Client: The target is the His-Xaa-Ser system protein HxsD from Gammaproteobacteria, and this sequence may be one domain of it: MTWPVTLQLDERAYSLSVAQRTAYSVADDFAVEVQSQEHRITLVVMPNSASVTAESLPSDHVRALILQQLNDFALRERVQQETAGIRETLILTAFAGCSR
The starting binder is an 88-residue minibinder: MLLEKEILKLLKKLAEEFKEEVKNDGDEEEAFEKFTEKVYKLIDMLAESIPDPPYKRALIEELDELLKELKIVFKKHLKRKKRRKKKR

Computed backbone of the complex, before any changes:
Amino acid sequence: MTWPVTLQLDERAYSLSVAQRTAYSVADDFAVEVQSQEHRITLVVMPNSASVTAESLPSDHVRALILQQLNDFALRERVQQETAGIRETLILTAFAGCSR
Amino acid sequence: MLLEKEILKLLKKLAEEFKEEVKNDGDEEEAFEKFTEKVYKLIDMLAESIPDPPYKRALIEELDELLKELKIVFKKHLKRKKRRKKKR
Repeated sequence: MTWPVTLQLDERAYSLSVAQRTAYSVADDFAVEVQSQEHRITLVVMPNSASVTAESLPSDHVRALILQQLNDFALRERVQQETAGIRETLILTAFAGCSR
Repeated sequence: MLLEKEILKLLKKLAEEFKEEVKNDGDEEEAFEKFTEKVYKLIDMLAESIPDPPYKRALIEELDELLKELKIVFKKHLKRKKRRKKKR
């Protein structure tokens, strides 16, 4: 098993925020450094020294775990973007009721 | 997915209905109760649908968060209305 495990990401598919949230979400098992360079995001993944099992995982398994989290946070971000206009409209409507 | 686009259209329609009732009707509390009831029914409908895992979960969570925020804002509005003593 060879560390670090590296993922190269297209920033069009995954925002920096999504990458950072992913790194935070797996911190119990992995130390993840997020590097942003030009139009690429690189995740450099090392086992967390406090985890008893992380170091023994195969590289492909680690990549799959990280990718699963990336896709989940990217979807949540998309939903937030899609509902932002609705949220704003409703909040403004509540304030309009105050404008007697 | 086509389902999510339809849900977003329905949410926009519910928001506009609430807006029009507040604009045209003096009973803002009733309008808000109707709106929240319809959104809760939408959440229930989504929760009971065939499992459609990630997008449906994310949307339900976002709708729940939205309702929590709106209730806080509307409670502040009702406090001002109660200071005027009334009217209903």
What does the site look like, and how does this first baseline sit on it?

Consultant: The site is mostly helical, running from the target's Asp72 to Ser99, with Arg100 in a loop. It offers a nonpolar surface (Leu75, Val79, Ile86, Leu90, Ile91, Phe95) edged by charge: Arg76, Arg87 and Arg100 are basic, Glu82 acidic. The binder is three helices. Leu8, Leu11, Ala15 and Phe18 on helix 1 and Phe35 on helix 2 lie against the target, while helix 3 adds Tyr55, Leu66 and Leu70, plus acids that pair with target arginines. Every structure here is a computed model, and each verdict on binding reflects how a structure prediction model rates that variant's interface, not a measurement.

Client: The first candidate is L11V/V22Q/R84D. In the baseline, the binder's Leu11 rests on target Ile86, Val22 on target Thr93, and Arg84 grazes target Arg100. What happens?

Consultant: The set is predicted to be tolerated, with no real change, so the baseline stays. Val11 now meets target Thr89 and Leu90 instead of Ile86. Gln22 hydrogen-bonds to the backbone of target Gly97, and Asp84 has no steady partner. Helix 1 appears to trade contacts rather than add them, as Ala15 and Lys19 also change or lose partners.

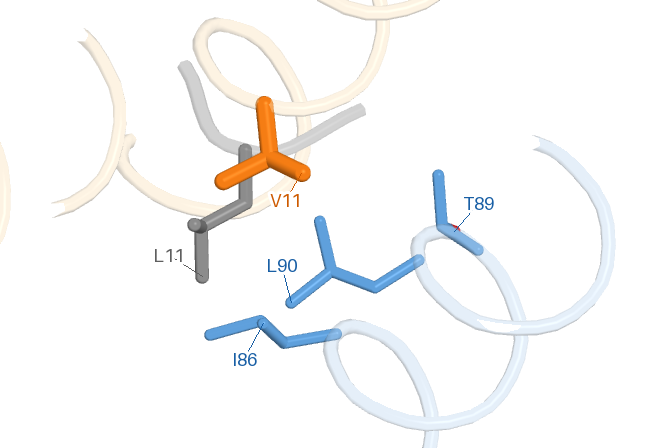
Close-up of L11V, with the old side chain gray, the new one orange, and target Ile86, Thr89 and Leu90 blue. Here and below, any dashes link polar atoms that lie close in one sampled model; a bond that most other predictions lack is treated as absent in the text.

Client: Next is L8F alone. Leu8, near the start of helix 1, packs against target Glu82. Does a larger aromatic ring work there?

Consultant: It is predicted to bind worse, and the baseline stays. The model finds no arrangement of this variant that it trusts, so there are no new contacts to read. Phe is nonpolar like Leu but bulkier, so a poor fit is a reasonable inference, though not one the contacts can confirm.

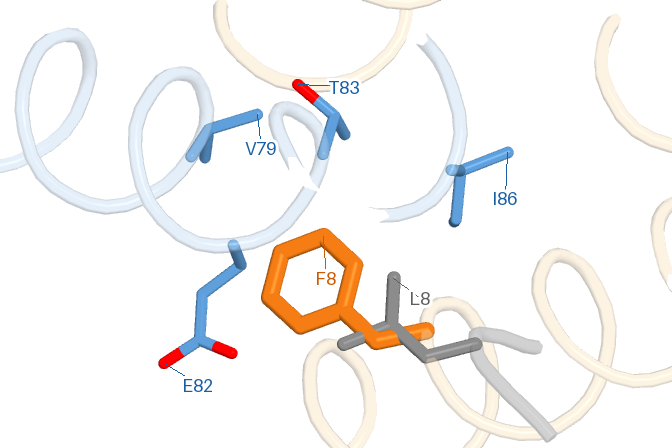
Close-up of L8F beside target Val79, Glu82, Thr83 and Ile86.

Client: The same position appears in L8N/F35V/L70I. Besides Leu8 on target Glu82, this touches Phe35 on helix 2, which packs on target Leu90, and Leu70 on helix 3, which covers target Leu90 and Ile91.

Consultant: Computed binding goes down, so the baseline is unchanged. Again the complex has no reliable pose. Asn is polar, and Val is smaller than Phe, so the set probably weakens the nonpolar cover around target Leu90. Which mutation does the harm cannot be separated.

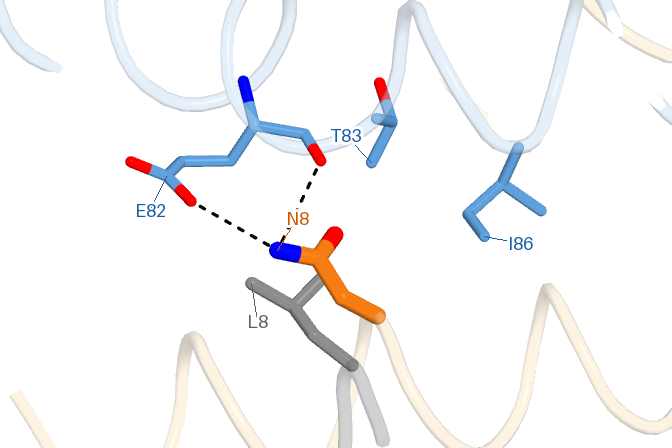
Close-up of L8N with target Glu82, Thr83 and Ile86.

Client: What about E28Q/A58F/E62W? Glu28 on helix 2 only brushes target Gly97. Ala58 on helix 3 sits on target Arg76 and Val79. Glu62, one turn further along, packs on target Val79, Gln80 and Thr83, hydrogen-bonds to Thr83, and forms a salt bridge with target Arg87.

Consultant: This candidate is expected to hurt binding, and it is not carried forward. The model does not settle on a dependable pose. Trp62 cannot form the salt bridge that Glu62 makes with Arg87, which may be part of the cost, but two bulky aromatics arrive together and neither is tested alone.

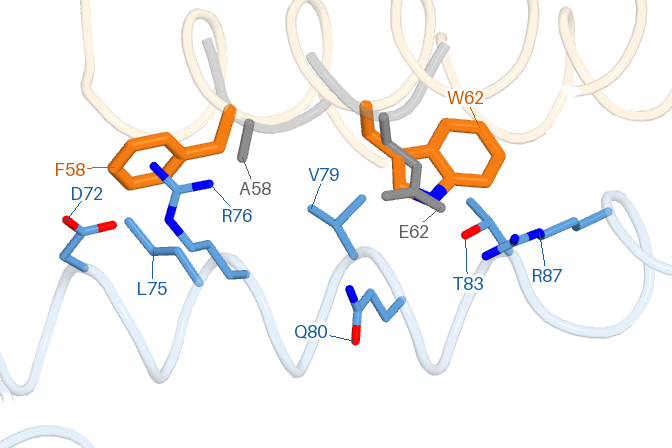
Close-up of E62W and A58F near target Asp72, Leu75, Arg76, Val79, Gln80, Thr83 and Arg87.

Client: L11M comes alone. Leu11 still starts out packed on target Ile86.

Consultant: Computed binding holds level, and the baseline stays. Met11 keeps the contact with Ile86. Elsewhere, the binder's Tyr55 gains packing on target Glu82, while Glu62 loses its hydrogen bond to Thr83. Both Leu and Met are nonpolar and of similar size, which probably explains the small effect.

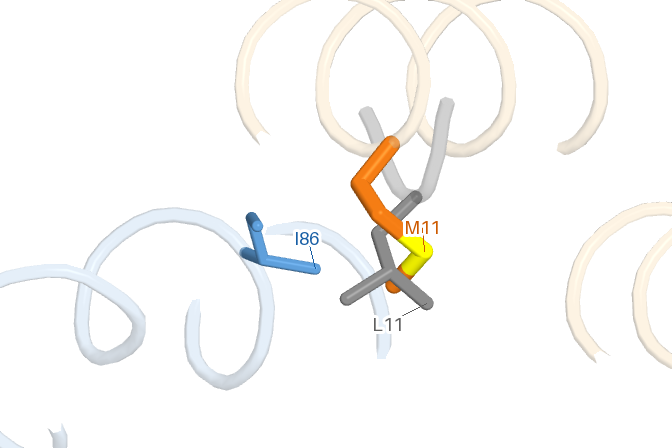
Close-up of L11M against target Ile86.

Client: Now H77E, also alone. His77 lies toward the end of helix 3 and packs on target Gly97 and Cys98. Does an acidic side chain suit that spot?

Consultant: It is predicted to be advantageous, and the candidate becomes the new baseline. Glu77 packs on target Phe95 and Cys98, and the whole pose shifts. Leu11 now also reaches target Thr89 and Leu90, and Glu4 packs on target Glu82. In exchange, Glu62 loses its hydrogen bond to Thr83. The mutation is isolated, so the predicted gain belongs to it, but the contacts do not show why an acid helps beside such nonpolar neighbors.

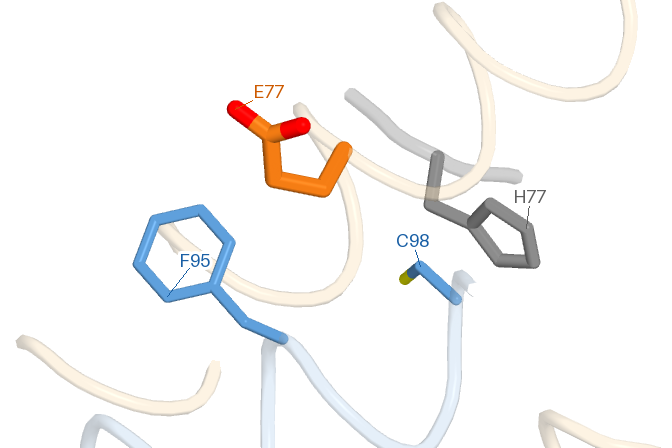
Close-up of H77E with target Phe95 and Cys98.

Client: On this new baseline, consider L11M/A15N/E28L. Leu11 covers target Ile86, Thr89 and Leu90, Ala15 sits on target Thr93, and Glu28 brushes Gly97.

Consultant: The combination is predicted to be strongly damaging, so the baseline stays. No trustworthy pose emerges. L11M alone made no difference on the earlier baseline, which turns attention to Asn15, Leu28 or the combination. A polar, larger Asn in place of Ala15 is a plausible problem, but this remains an inference.

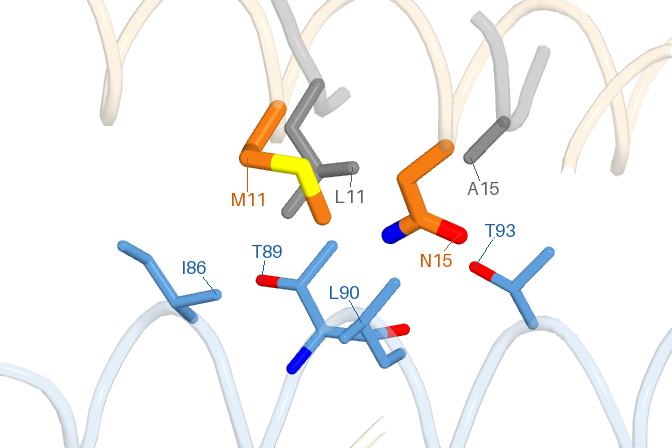
Close-up of L11M and A15N with target Ile86, Thr89, Leu90 and Thr93.

Client: D25S changes the loop between helices 1 and 2. Asp25 has no steady target contact in this baseline. Is it free to change?

Consultant: It seems so: the mutation is predicted to be tolerated, with binding about level, and the baseline is kept. Ser25 makes no steady contact either. A side chain that touches nothing consistently has little to lose.

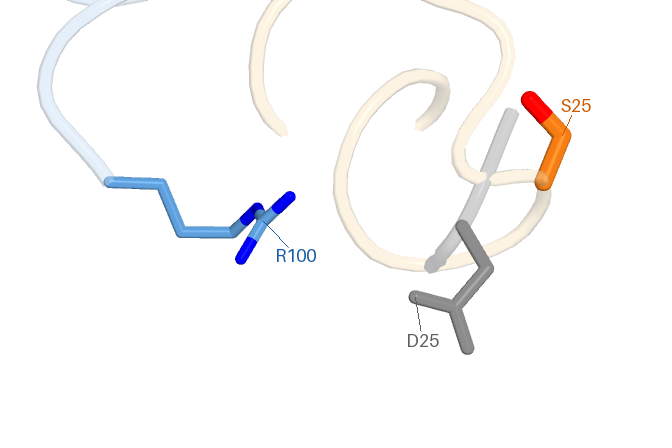
Close-up of D25S near target Arg100.

Client: The next candidate is E4F/E62D/K81R. Glu4 packs on target Glu82. Glu62 packs on Val79 and Gln80 and pairs with Arg87. Lys81, near the end of helix 3, packs on target Cys98.

Consultant: No meaningful change is expected, and the baseline stays. Phe4 still packs on Glu82, but Asp62 and Arg81 make only light contacts. Asp keeps the negative charge on a shorter side chain, which may explain its looser hold. The binder's Glu69 also loses its salt bridge with Arg87, while Leu66, Leu67 and Phe74 gain packing, so losses and gains may offset each other.

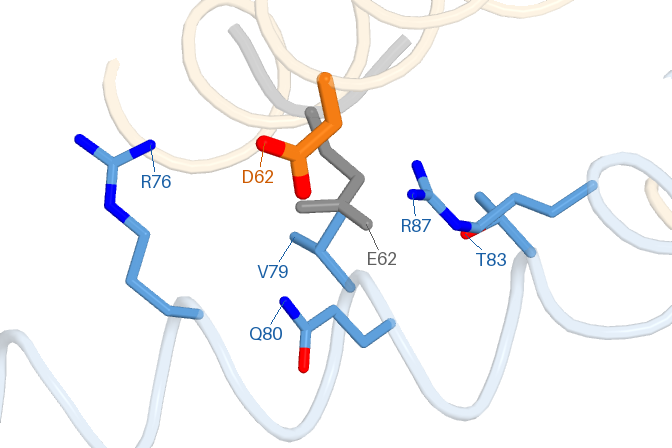
Close-up of E62D with target Arg76, Val79, Gln80, Thr83 and Arg87.

Client: V22I is a single mutation near the end of helix 1, where Val22 only lightly touches target Gly97.

Consultant: Computed binding neither rises nor falls to any real degree, so the baseline remains. Ile22 touches Gly97 just as lightly. Glu4 loses its packing on Glu82, without a visible penalty. Exchanging one branched nonpolar side chain for a slightly larger one probably changes little here.

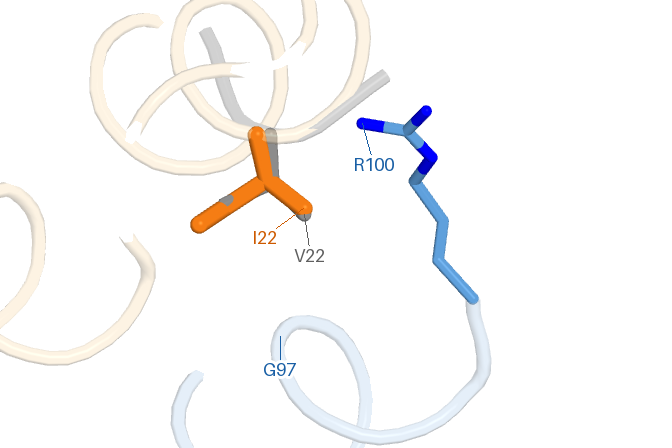
Close-up of V22I with target Gly97 and Arg100.

Client: M1K/L8I/E77M revisits position 77. Met1 brushes target Glu82, Leu8 packs on Ile86, and Glu77 packs on Phe95 and Cys98.

Consultant: The set is predicted to perform on a par with the baseline, which stays. Lys1 finds no steady contact, and Ile8 moves to target Gly85. Met77 reaches Ala94 as well as Phe95 and Cys98, as a nonpolar side chain might. However, Glu61 loses its salt bridge with target Arg76 and Val73 its packing on Phe95, which may cancel that benefit.

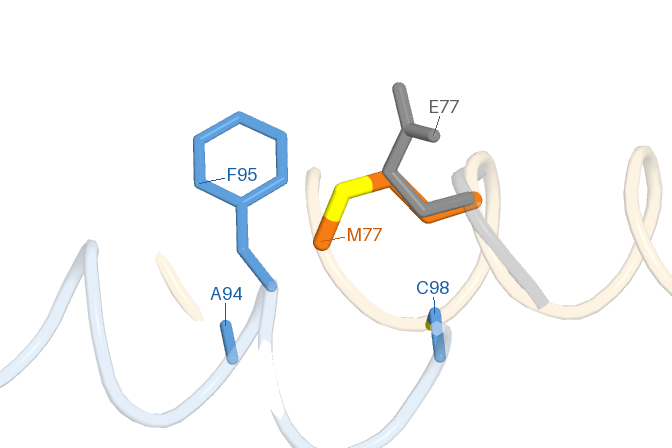
Close-up of E77M against target Ala94, Phe95 and Cys98.

Client: K81Y is tested alone. Lys81 packs on target Cys98.

Consultant: Swapping the charge for an aromatic ring is predicted to be neutral, and the baseline is kept. Tyr81 packs on the same Cys98. With the contact preserved, a small effect is unsurprising.

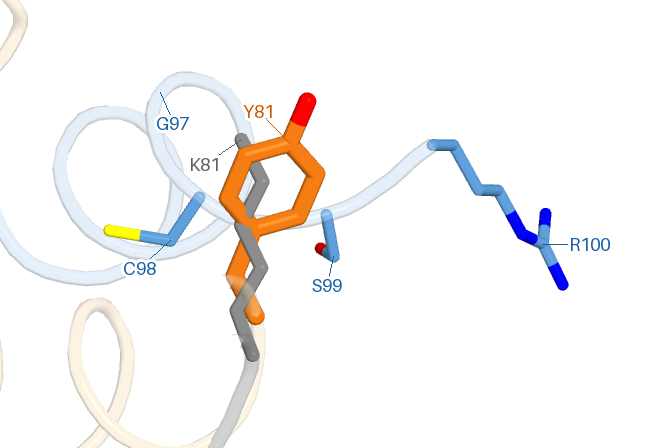
Close-up of K81Y with target Gly97, Cys98, Ser99 and Arg100.

Client: E62K is also alone, and it reverses a charge. Glu62 packs on Val79 and Gln80 and holds the salt bridge with Arg87.

Consultant: It is expected to hurt badly, and the baseline stays. The model reaches no pose worth trusting. Here the cause is a single mutation, and the likely reason is the loss of an existing attraction to Arg87, replaced by a like charge.

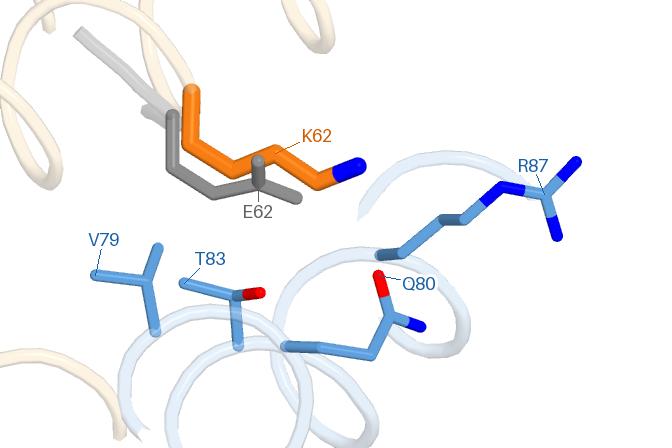
Close-up of E62K with target Val79, Gln80, Thr83 and Arg87.

Client: Next is E4M/A58V/L66I. Glu4 packs on target Glu82, Ala58 on Leu75, and Leu66 on Arg87 and Leu90.

Consultant: Computed binding goes up by a large margin, and this becomes the new baseline. Met4 packs on target Ile86, Val58 covers Leu75, Arg76 and Val79, and Ile66 keeps Arg87 but not Leu90. Val58's additional nonpolar surface probably contributes, but the three mutations arrive together and none can claim the gain. It also comes despite some losses, as Leu11 gives up Thr89 and Leu90.

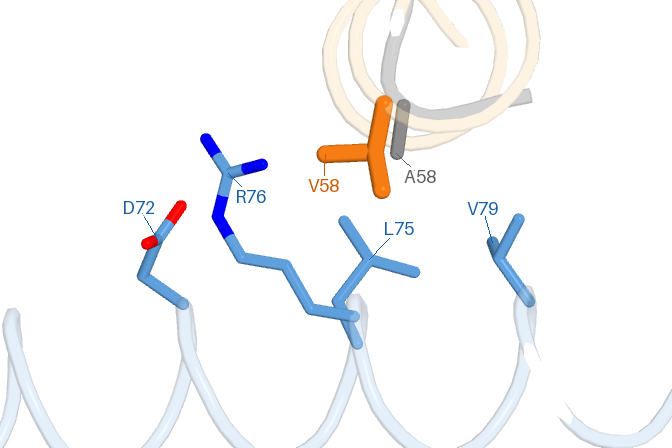
Close-up of A58V with target Asp72, Leu75, Arg76 and Val79.

Client: From there, L8Y/K19I/Y55V. Leu8 packs on Ile86 and Lys19 on target Ala96. Tyr55, at the start of helix 3, packs on Leu75, Arg78, Val79 and Glu82 and hydrogen-bonds to Glu82.

Consultant: Perhaps surprisingly, the candidate is predicted to be tolerated, and the baseline stays. Tyr8 only grazes Gly85, Ile19 still packs on Ala96, and Val55 keeps just Leu75. Val has no polar group to replace Tyr55's hydrogen bond. Regained packing by Leu11 on Thr89 and Leu90, and by Val73 on Ile91, may compensate.

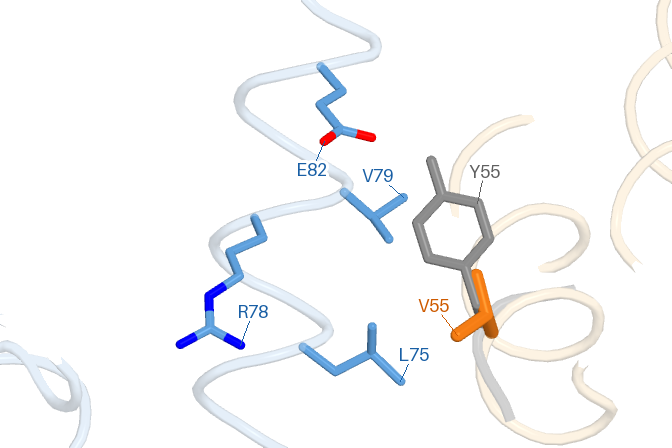
Close-up of Y55V with target Leu75, Arg78, Val79 and Glu82.

Client: And E28L/E62R/K81Y? Glu28 brushes Gly97, Lys81 packs on Cys98 and Arg100, and Glu62 now only packs on Val79, with no salt bridge to Arg87.

Consultant: This candidate is predicted to bind better, and it replaces the baseline. Leu28 packs on Gly97 and Cys98, Tyr81 keeps both of its contacts, and Arg62 packs on Val79 and Thr83 despite lying near the like-charged Arg87. Leu28's new nonpolar contact is a plausible contributor, but the credit is shared. Arg62 differs from the failed Lys62 in its starting point: this baseline had no salt bridge there to lose. That may matter, but the contacts do not prove it.

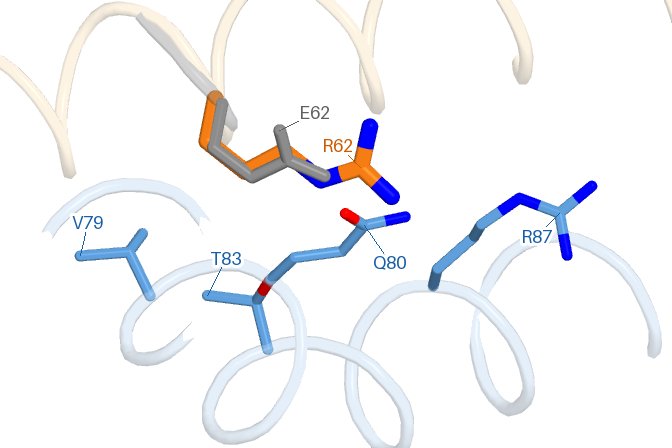
Close-up of E62R with target Val79, Gln80, Thr83 and Arg87.

Client: Which design finishes best, and what does it carry?

Consultant: This last candidate does, and it is predicted to bind far better than the starting design. It combines E4M, E28L, A58V, E62R, L66I, H77E and K81Y. Whether it binds in reality is unknown.
Final design: MLLMKEILKLLKKLAEEFKEEVKNDGDLEEAFEKFTEKVYKLIDMLAESIPDPPYKRVLIERLDEILKELKIVFKKELKRYKRRKKKR

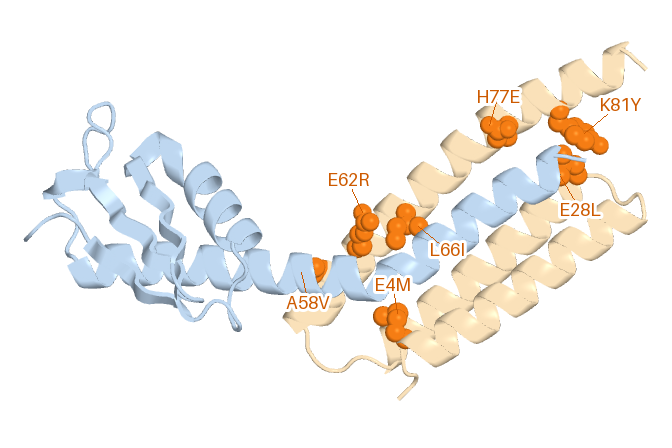
The whole final complex, with the target pale blue, the binder pale orange, and side chains that differ from the start shown as orange spheres.

Client: So what does this target want from a binder?

Consultant: The predictions favor a broad nonpolar face with charges placed at its edge. On helix 1, Leu8 and Leu11 cover the area around target Ile86. Position 11 accepts Met alone, whereas Phe alone at position 8 is damaging; Ile and Tyr there are tolerated only within sets. Small Ala15 and aromatic Phe18 sit by Thr93, and the one set that puts Asn at 15 fails.

On helix 2, Phe32 and Phe35 pack on Ala94, Leu90 and Thr93, and Leu28 adds cover at Gly97 and Cys98. Leu28 appears in both a failing set and a winning one, so its value depends on context.

On helix 3, a modest nonpolar side chain such as Val58 suits Leu75 and Val79, while Phe58 appears only in a losing set. Leu70, Val73 and Phe74 extend the nonpolar cover. Glu61 and Glu69 pair with Arg76 and Arg87, so acids are worth keeping there. Tyr55 bonds with Glu82, yet Val is tolerated in a set. Glu77 beats His77 in a clean test, for reasons that remain unclear, and position 81 takes Lys or Tyr equally well when tested alone.

Position 62 needs the most caution. Breaking its salt bridge with Arg87 by introducing Lys is strongly damaging, but Arg is accepted in a winning set once that bridge is already gone. The predictions therefore favor checking which contacts a residue currently makes before changing its charge, and testing mutations singly when the reason matters.